# Side-chain edits at a minibinder's interface with FliW

The target is flagellar assembly factor FliW from Exiguobacterium: MFIETDYFGKIEINEAETITFVSEIPGFPDSKTFVLIPYGEDLPFWSLQSIEEQACAFVVTNPFWHKSDYAFELSDGAKDQLGIEEAEHVSVYSIVTLREPFESSTLNLKAPIVIETKERRGKQVILDDAYPARYPLGGTKAEVR

The starting binder has 70 residues: MITKKELAEEVAERFRKEGVEFPSEEEQFFYIMKFLDAMSDEIFDKLRKNMSRKKLMLLVYLGALELKNR

Predicted starting complex, target first:
Amino acid sequence: MFIETDYFGKIEINEAETITFVSEIPGFPDSKTFVLIPYGEDLPFWSLQSIEEQACAFVVTNPFWHKSDYAFELSDGAKDQLGIEEAEHVSVYSIVTLREPFESSTLNLKAPIVIETKERRGKQVILDDAYPARYPLGGTKAEVR
Amino acid sequence: MITKKELAEEVAERFRKEGVEFPSEEEQFFYIMKFLDAMSDEIFDKLRKNMSRKKLMLLVYLGALELKNR
Repeated sequence: MFIETDYFGKIEINEAETITFVSEIPGFPDSKTFVLIPYGEDLPFWSLQSIEEQACAFVVTNPFWHKSDYAFELSDGAKDQLGIEEAEHVSVYSIVTLREPFESSTLNLKAPIVIETKERRGKQVILDDAYPARYPLGGTKAEVR
Repeated sequence: MITKKELAEEVAERFRKEGVEFPSEEEQFFYIMKFLDAMSDEIFDKLRKNMSRKKLMLLVYLGALELKNR
């Protein structure tokens, strides 16, 4: 099937790879079906693109690459909504907010995107943990030195 | 229209301005081009036409940094 996107123009997607969100992403009630568009092979970013709204897309990345001790438990309700039976069928992404100056760009660790990969259901889950919604991406060099 | 090489030069300058250190300028350029070369020419062409230069540069900046830190 073909979809329109603001950044990638008209693209062909595999309908079997679409992700149905079981609840709305806050602020985007008309976008319920998404596709992950990689920016390139083995690159650390994807576009989580609405198939309903060409302007609705999020830059996402794997949060475990930025915070290796990132961990949380899904509620039984969230697992049931997503149909999660095995942990190996779960993928986790975090929304990137691109900012100026570039080192102030952030990753939303408080509200990850959780995807069940067999039935391809998604949900943005708001964690009770003390993870920040604006976790710095570009400043890690200063802390590693 | 900006080329991958020209964008890589702008990203490298931005790394310098923000004090991000790489072991060498050669290694810095390597990670920037690794990100850009993994992006197909079709994808790059669409992004450079539809995404602001600043946003594209920032995506490449953060991506190169992530590849360096792997």

The site is mostly loops. Target Y7, F8 and Y39 meet binder helices 3 and 4, while target E41 through F45 meet helix 2 and the C-terminal end. Binder helix 4 also lies across target L98 and F102, with helix 1 near acidic E100 and E103.

All structures and binding effects here come from computation, not experiment. Each round edits the parent sequence, meaning the best design so far, and edits always name binder residues.

## Helix 3 and the surrounding interface

Round 1 is K46E, in helix 3, and it is predicted to be affinity-neutral. The lysine rests against target F8 and hydrogen-bonds to its backbone. Glutamate keeps the packing but loses the bond, so that bond seems dispensable. The parent sequence stays.

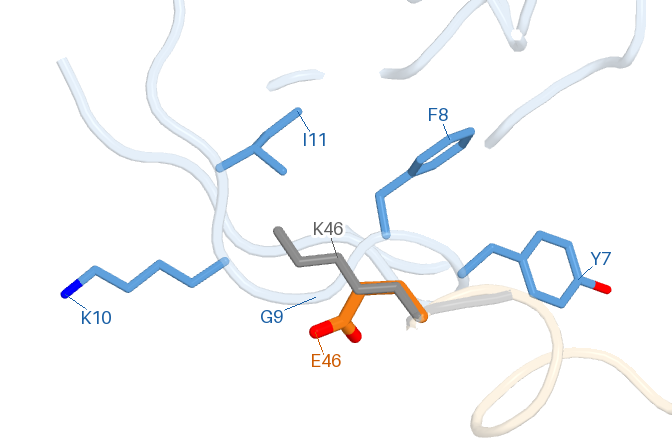
K46E beside target Y7, F8 and K10, with the old side chain gray, the new one orange and target residues blue. Each close-up shows one of several predicted models, with close polar atoms joined by dashes; some don't hold up in repeat predictions, and the text doesn't count them.

Round 2 combines F35M/I43E/K55M/R70W, and the binder is expected to bind far more loosely. In the parent sequence, F35 covers target L43, P44 and F45, and I43 grazes F8 and Y39. K55 hydrogen-bonds to target Y7, and R70 to the D42 backbone. The variant has no reliable modelled pose, so its contacts are unknown. Losing a ring and placing a charge near aromatics could both hurt, but no edit can be singled out, and all are dropped.

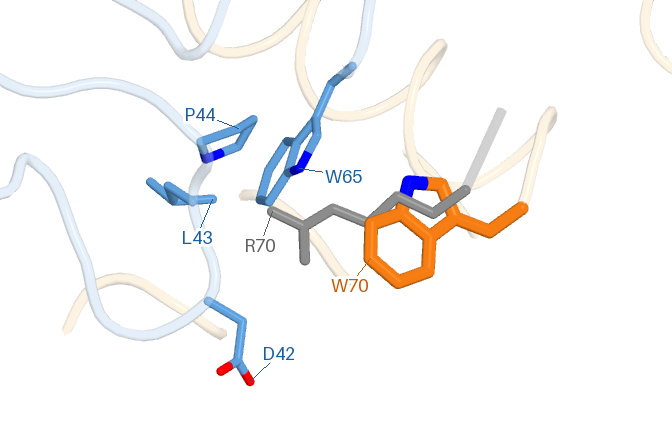
R70W with target D42, L43, P44 and W65.

Round 3 is K46R/K54P/L62K/L67R, with an estimated affinity far below that of the parent sequence. Again the complex cannot be modelled with confidence. L62K puts a charge where leucine met target F45, S105 and L137, and proline may distort helix 4 where K54 touched target F102. Both are only suspects, since K46 and L67 change too. None is kept.

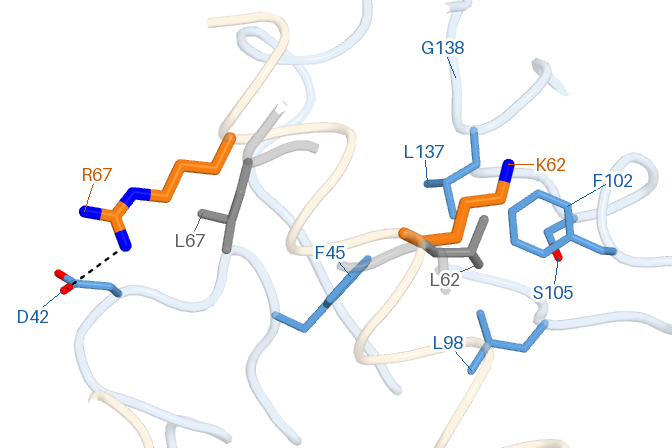
L62K/L67R near target D42, F45, F102 and L137.

## Around target F102

Round 4 is L58M, in helix 4, and it gives a stronger predicted hit. Methionine touches the same target residues as leucine: L98, R99 and F102. Its flexible chain may fit them better, but the contacts do not explain the gain, and binder L65 even loses touch with target G138. M58 enters the parent sequence.

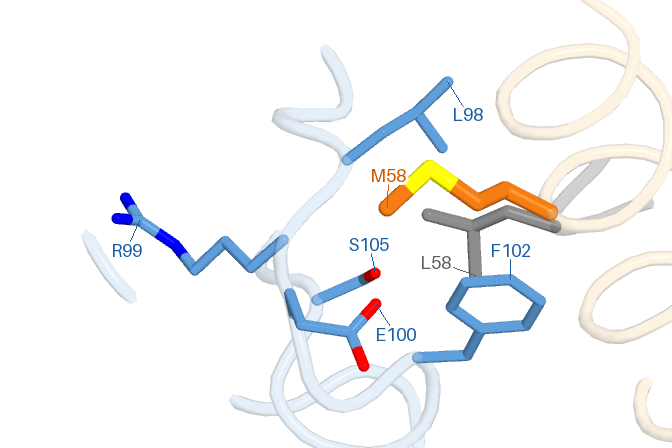
L58M among target L98, R99 and F102.

In round 5, R14Q in helix 1 leaves the modelled complex about as stable as before. Glutamine still lies against target F102 but gives up the salt bridge to E100. Binder E18 also ceases to sit near E100, so relief of that repulsion may offset the loss. R14 stays.

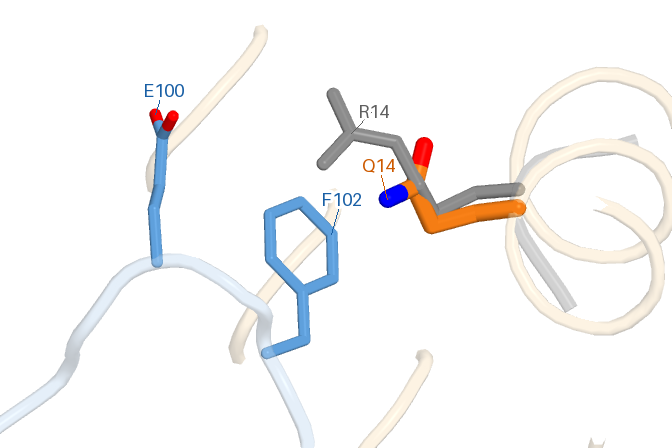
R14Q next to target E100 and F102.

Round 6 tries V20I, in the loop after helix 1, a change computed to be neutral for affinity. Valine only brushes target E103, whereas isoleucine packs against it. Extra hydrocarbon beside a charged residue apparently offers little, and the edit is left out.

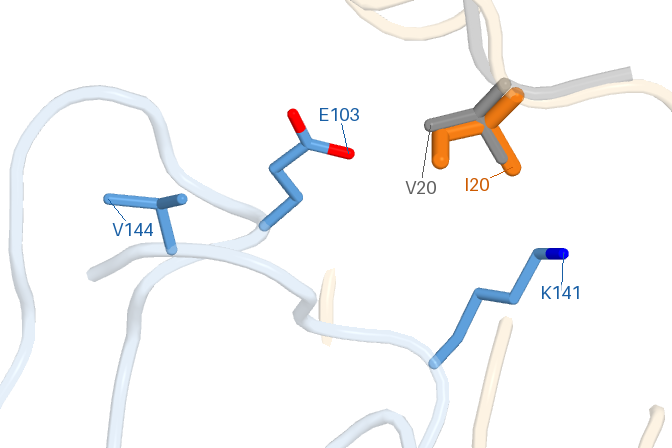
V20I with target E103, K141 and V144.

## Helix 2 against target E41

With A38V in round 7, the binder is predicted to hold the target far more loosely. Alanine, in helix 2, touches target L43 and makes a backbone-to-backbone hydrogen bond with E41. Valine keeps the L43 contact but loses the bond, plausibly because its branched side chain holds the backbones apart. It is discarded.

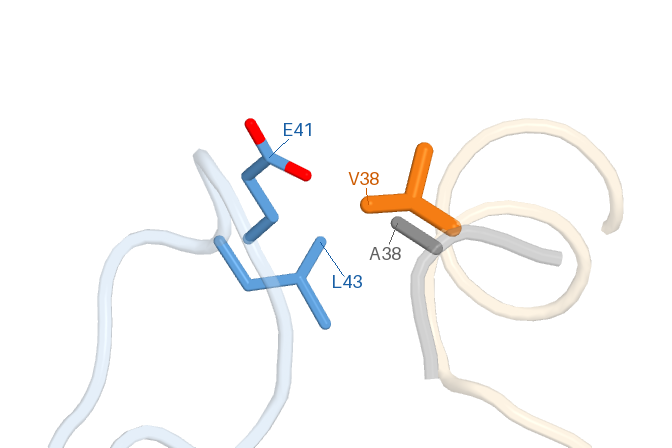
A38V beside target E41 and L43.

Round 8 is A38G, and its affinity is estimated to exceed that of the parent sequence. Glycine gives up the L43 contact and retains the E41 bond. Binder M39 now reaches target Y39, and K46 bonds to the F8 backbone. Taken with valine, this suggests that a close approach matters more here than side-chain packing. G38 is carried forward.

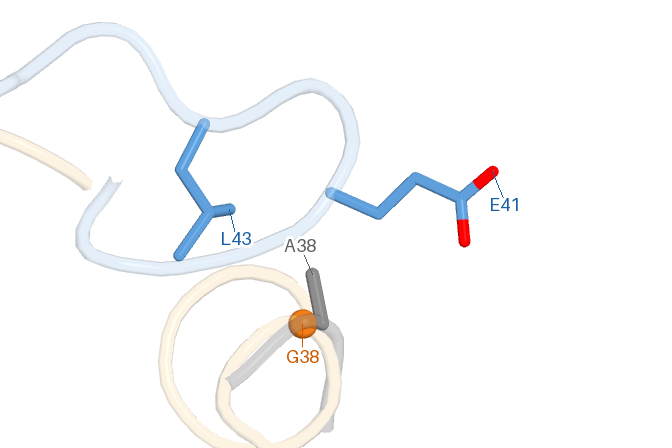
A38G beside target E41 and L43.

## The aromatic patch and helix 1

Round 9, L47V in helix 3, gives a comparable predicted hit. The shorter side chain keeps target F8 and Y39 but loses Y7, while binder I43 settles onto F8 and Y39, perhaps compensating. The G38 bond to target E41 also disappears without evident cost, so losing that bond is unlikely to be the whole explanation for A38V. L47 stays.

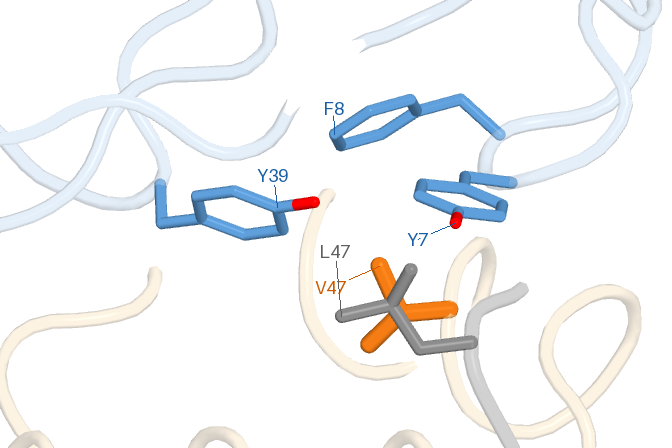
L47V against target Y7, F8 and Y39.

Round 10 applies R14Q to the parent sequence now carrying G38, and the modelled complex is essentially unaffected. As before, the F102 contact survives, while both the salt bridge and E18's proximity to target E100 go. The ion pair seems to offer little net benefit in either background. The edit is not kept.

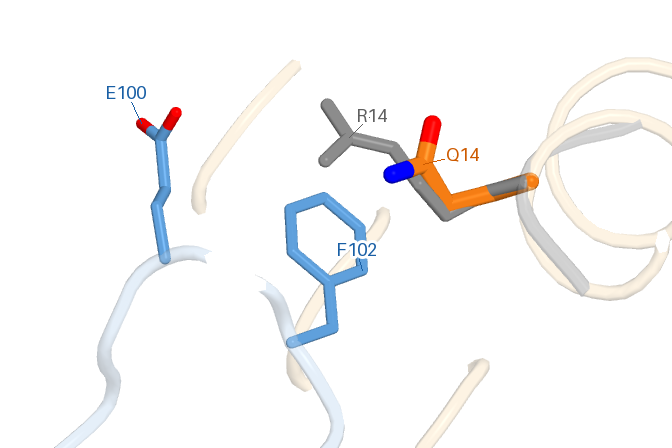
R14Q with target E100 and F102.

Round 11 is M51I, in the loop before helix 4, and is predicted to be affinity-neutral. Both side chains lean on target Y7, so either hydrophobic shape seems adequate. Elsewhere, binder I43 gains target F8 and G38 loses its E41 bond. M51 stays.

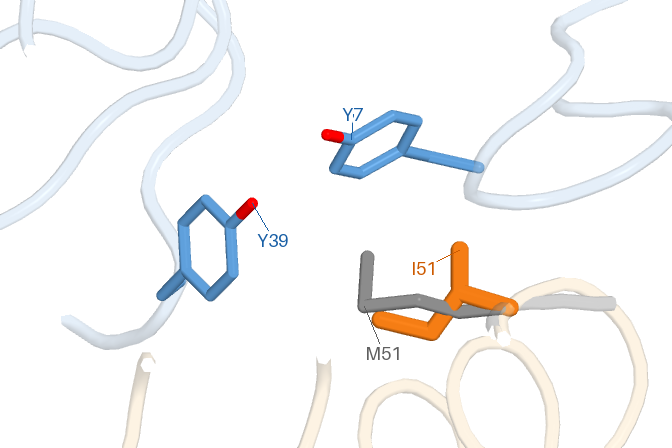
M51I near target Y7 and Y39.

## Along helix 4

With K55E in round 12, the binder is expected to bind much as before. Glutamate still hydrogen-bonds to target Y7 but loses lysine's packing against Y7 and L98. Tolerance of a charge reversal suggests that the positive charge is not what counts here. The parent sequence is unchanged.

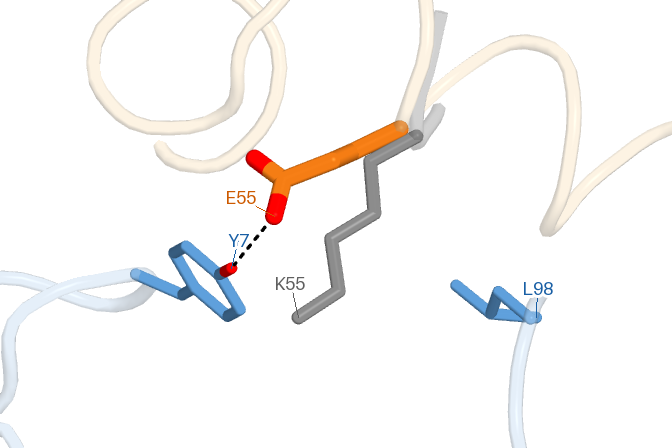
K55E beside target Y7 and L98.

Round 13 is M58I, whose estimated affinity is close to that of the parent sequence. Isoleucine holds target L98 and F102 but lets go of R99, which therefore looks optional. The contacts do not show why isoleucine matches methionine when leucine fell short of it. M58 stays.

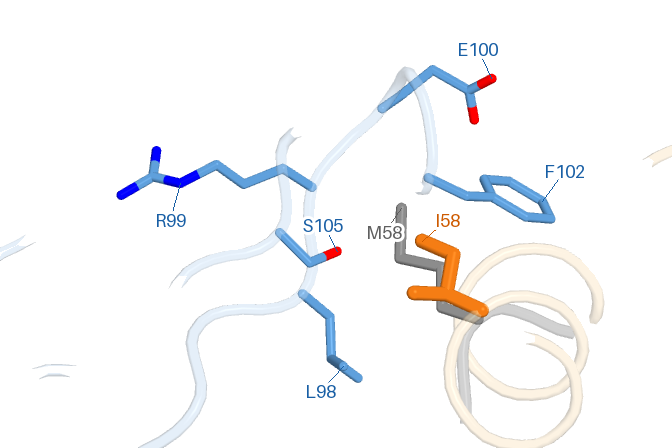
M58I among target L98, R99 and F102.

Round 14, E66M, is predicted to be a comparable hit. Glutamate packs against target P44, W65 and H66 and hydrogen-bonds to H66. Methionine keeps P44 and exchanges the others for F45 and T61. Trading a polar bond for nonpolar contact appears to come out even, and the edit is dropped.

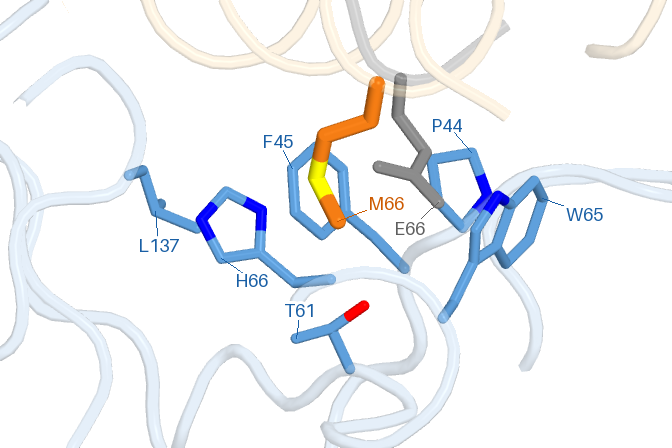
E66M with target P44, F45, T61, W65 and H66.

In round 15, L47V/K55F/L62F/E66V stabilizes the modelled complex. F55 gives up the hydrogen bond to target Y7 but packs against Y7, V59 and L98. F62 keeps leucine's partners, target F45, S105 and L137, and adds L98 and F102. V47 retains target F8 and Y39, while V66 keeps P44 and W65 and loses H66.

The two new rings plausibly fill this hydrophobic surface more completely. L47V was neutral alone, but the other edits are never isolated, so the credit belongs to the set. All four join the parent sequence.

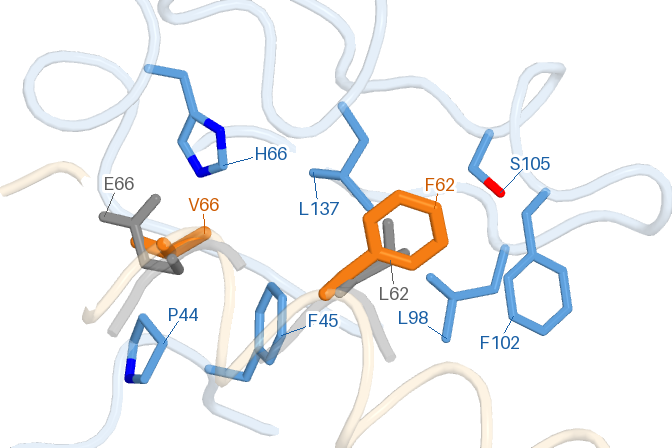
L62F/E66V against target P44, F45, H66, L98, F102 and L137.

Round 16 is R14N/F35M/F62A/L67D, predicted to reduce affinity. N14 loses the salt bridge and only skims target E100. M35 keeps target L43 and gains D42, but loses P44 and F45. A62 retains only target F45 and F102, and D67 loses leucine's contact with P44. Thinner hydrophobic coverage is a likely cause, though the edits cannot be separated. The set is discarded.

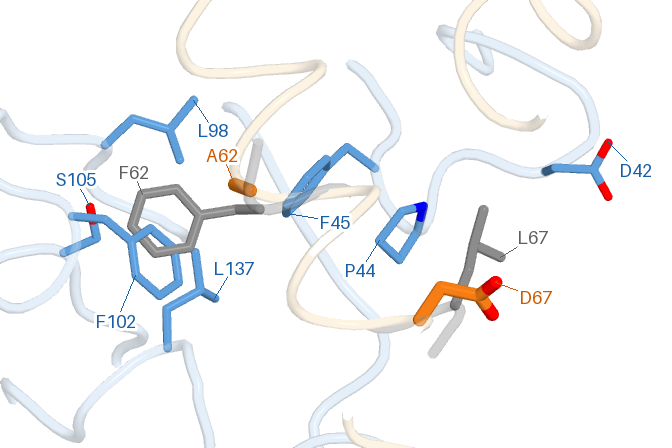
F62A/L67D near target P44, F45, L98, F102 and L137.

With N69Y in round 17, the binder is expected to bind about as tightly as before. Asparagine, at the end of helix 4, hardly reaches target G138, and tyrosine finds no lasting partner. A ring seems to add little without a surface to cover. N69 stays.

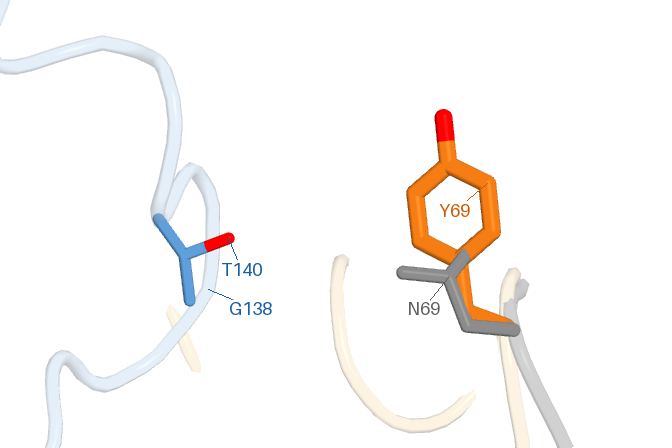
N69Y near target G138 and T140.

## What FliW wants from a binder

The best design comes from round 15 and carries A38G/L47V/K55F/L58M/L62F/E66V. Its interface is modelled with confidence, and its predicted binding is far better than at the start.

Its sequence is: MITKKELAEEVAERFRKEGVEFPSEEEQFFYIMKFLDGMSDEIFDKVRKNMSRKFLMMLVYFGALVLKNR

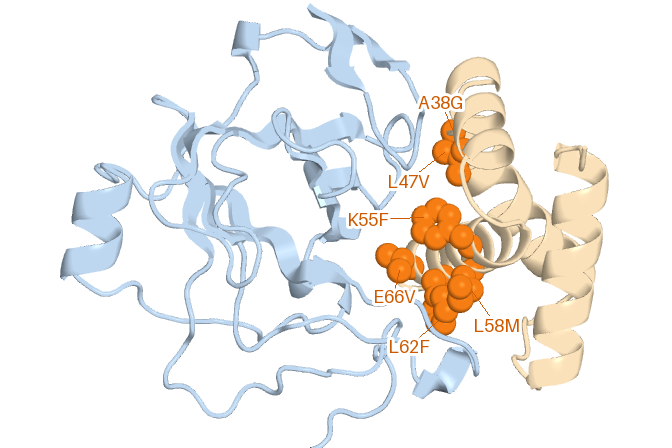
The final complex, with the target pale blue, the binder pale orange and side chains that differ from the start as orange spheres.

The predictions favor a broad hydrophobic face on helix 4. That means methionine or isoleucine at binder position 58, against target L98 and F102, and phenylalanines at 55 and 62, which are supported only as part of a combination. Around this core, binder F35 covers target L43 through F45, and nonpolar residues at 43, 47 and 51 meet target Y7, F8 and Y39. Position 38, beside target E41, does best with glycine.

The charges at binder positions 14, 46, 55 and 66 look negotiable, and extra bulk at 20 or 69 brings no predicted gain. The clearest thing to avoid is a branched side chain such as valine at 38. Shrinking F35 or F62, placing charges at 43, 62 or 67, and putting proline in helix 4 also look risky, although those edits fared poorly only alongside others.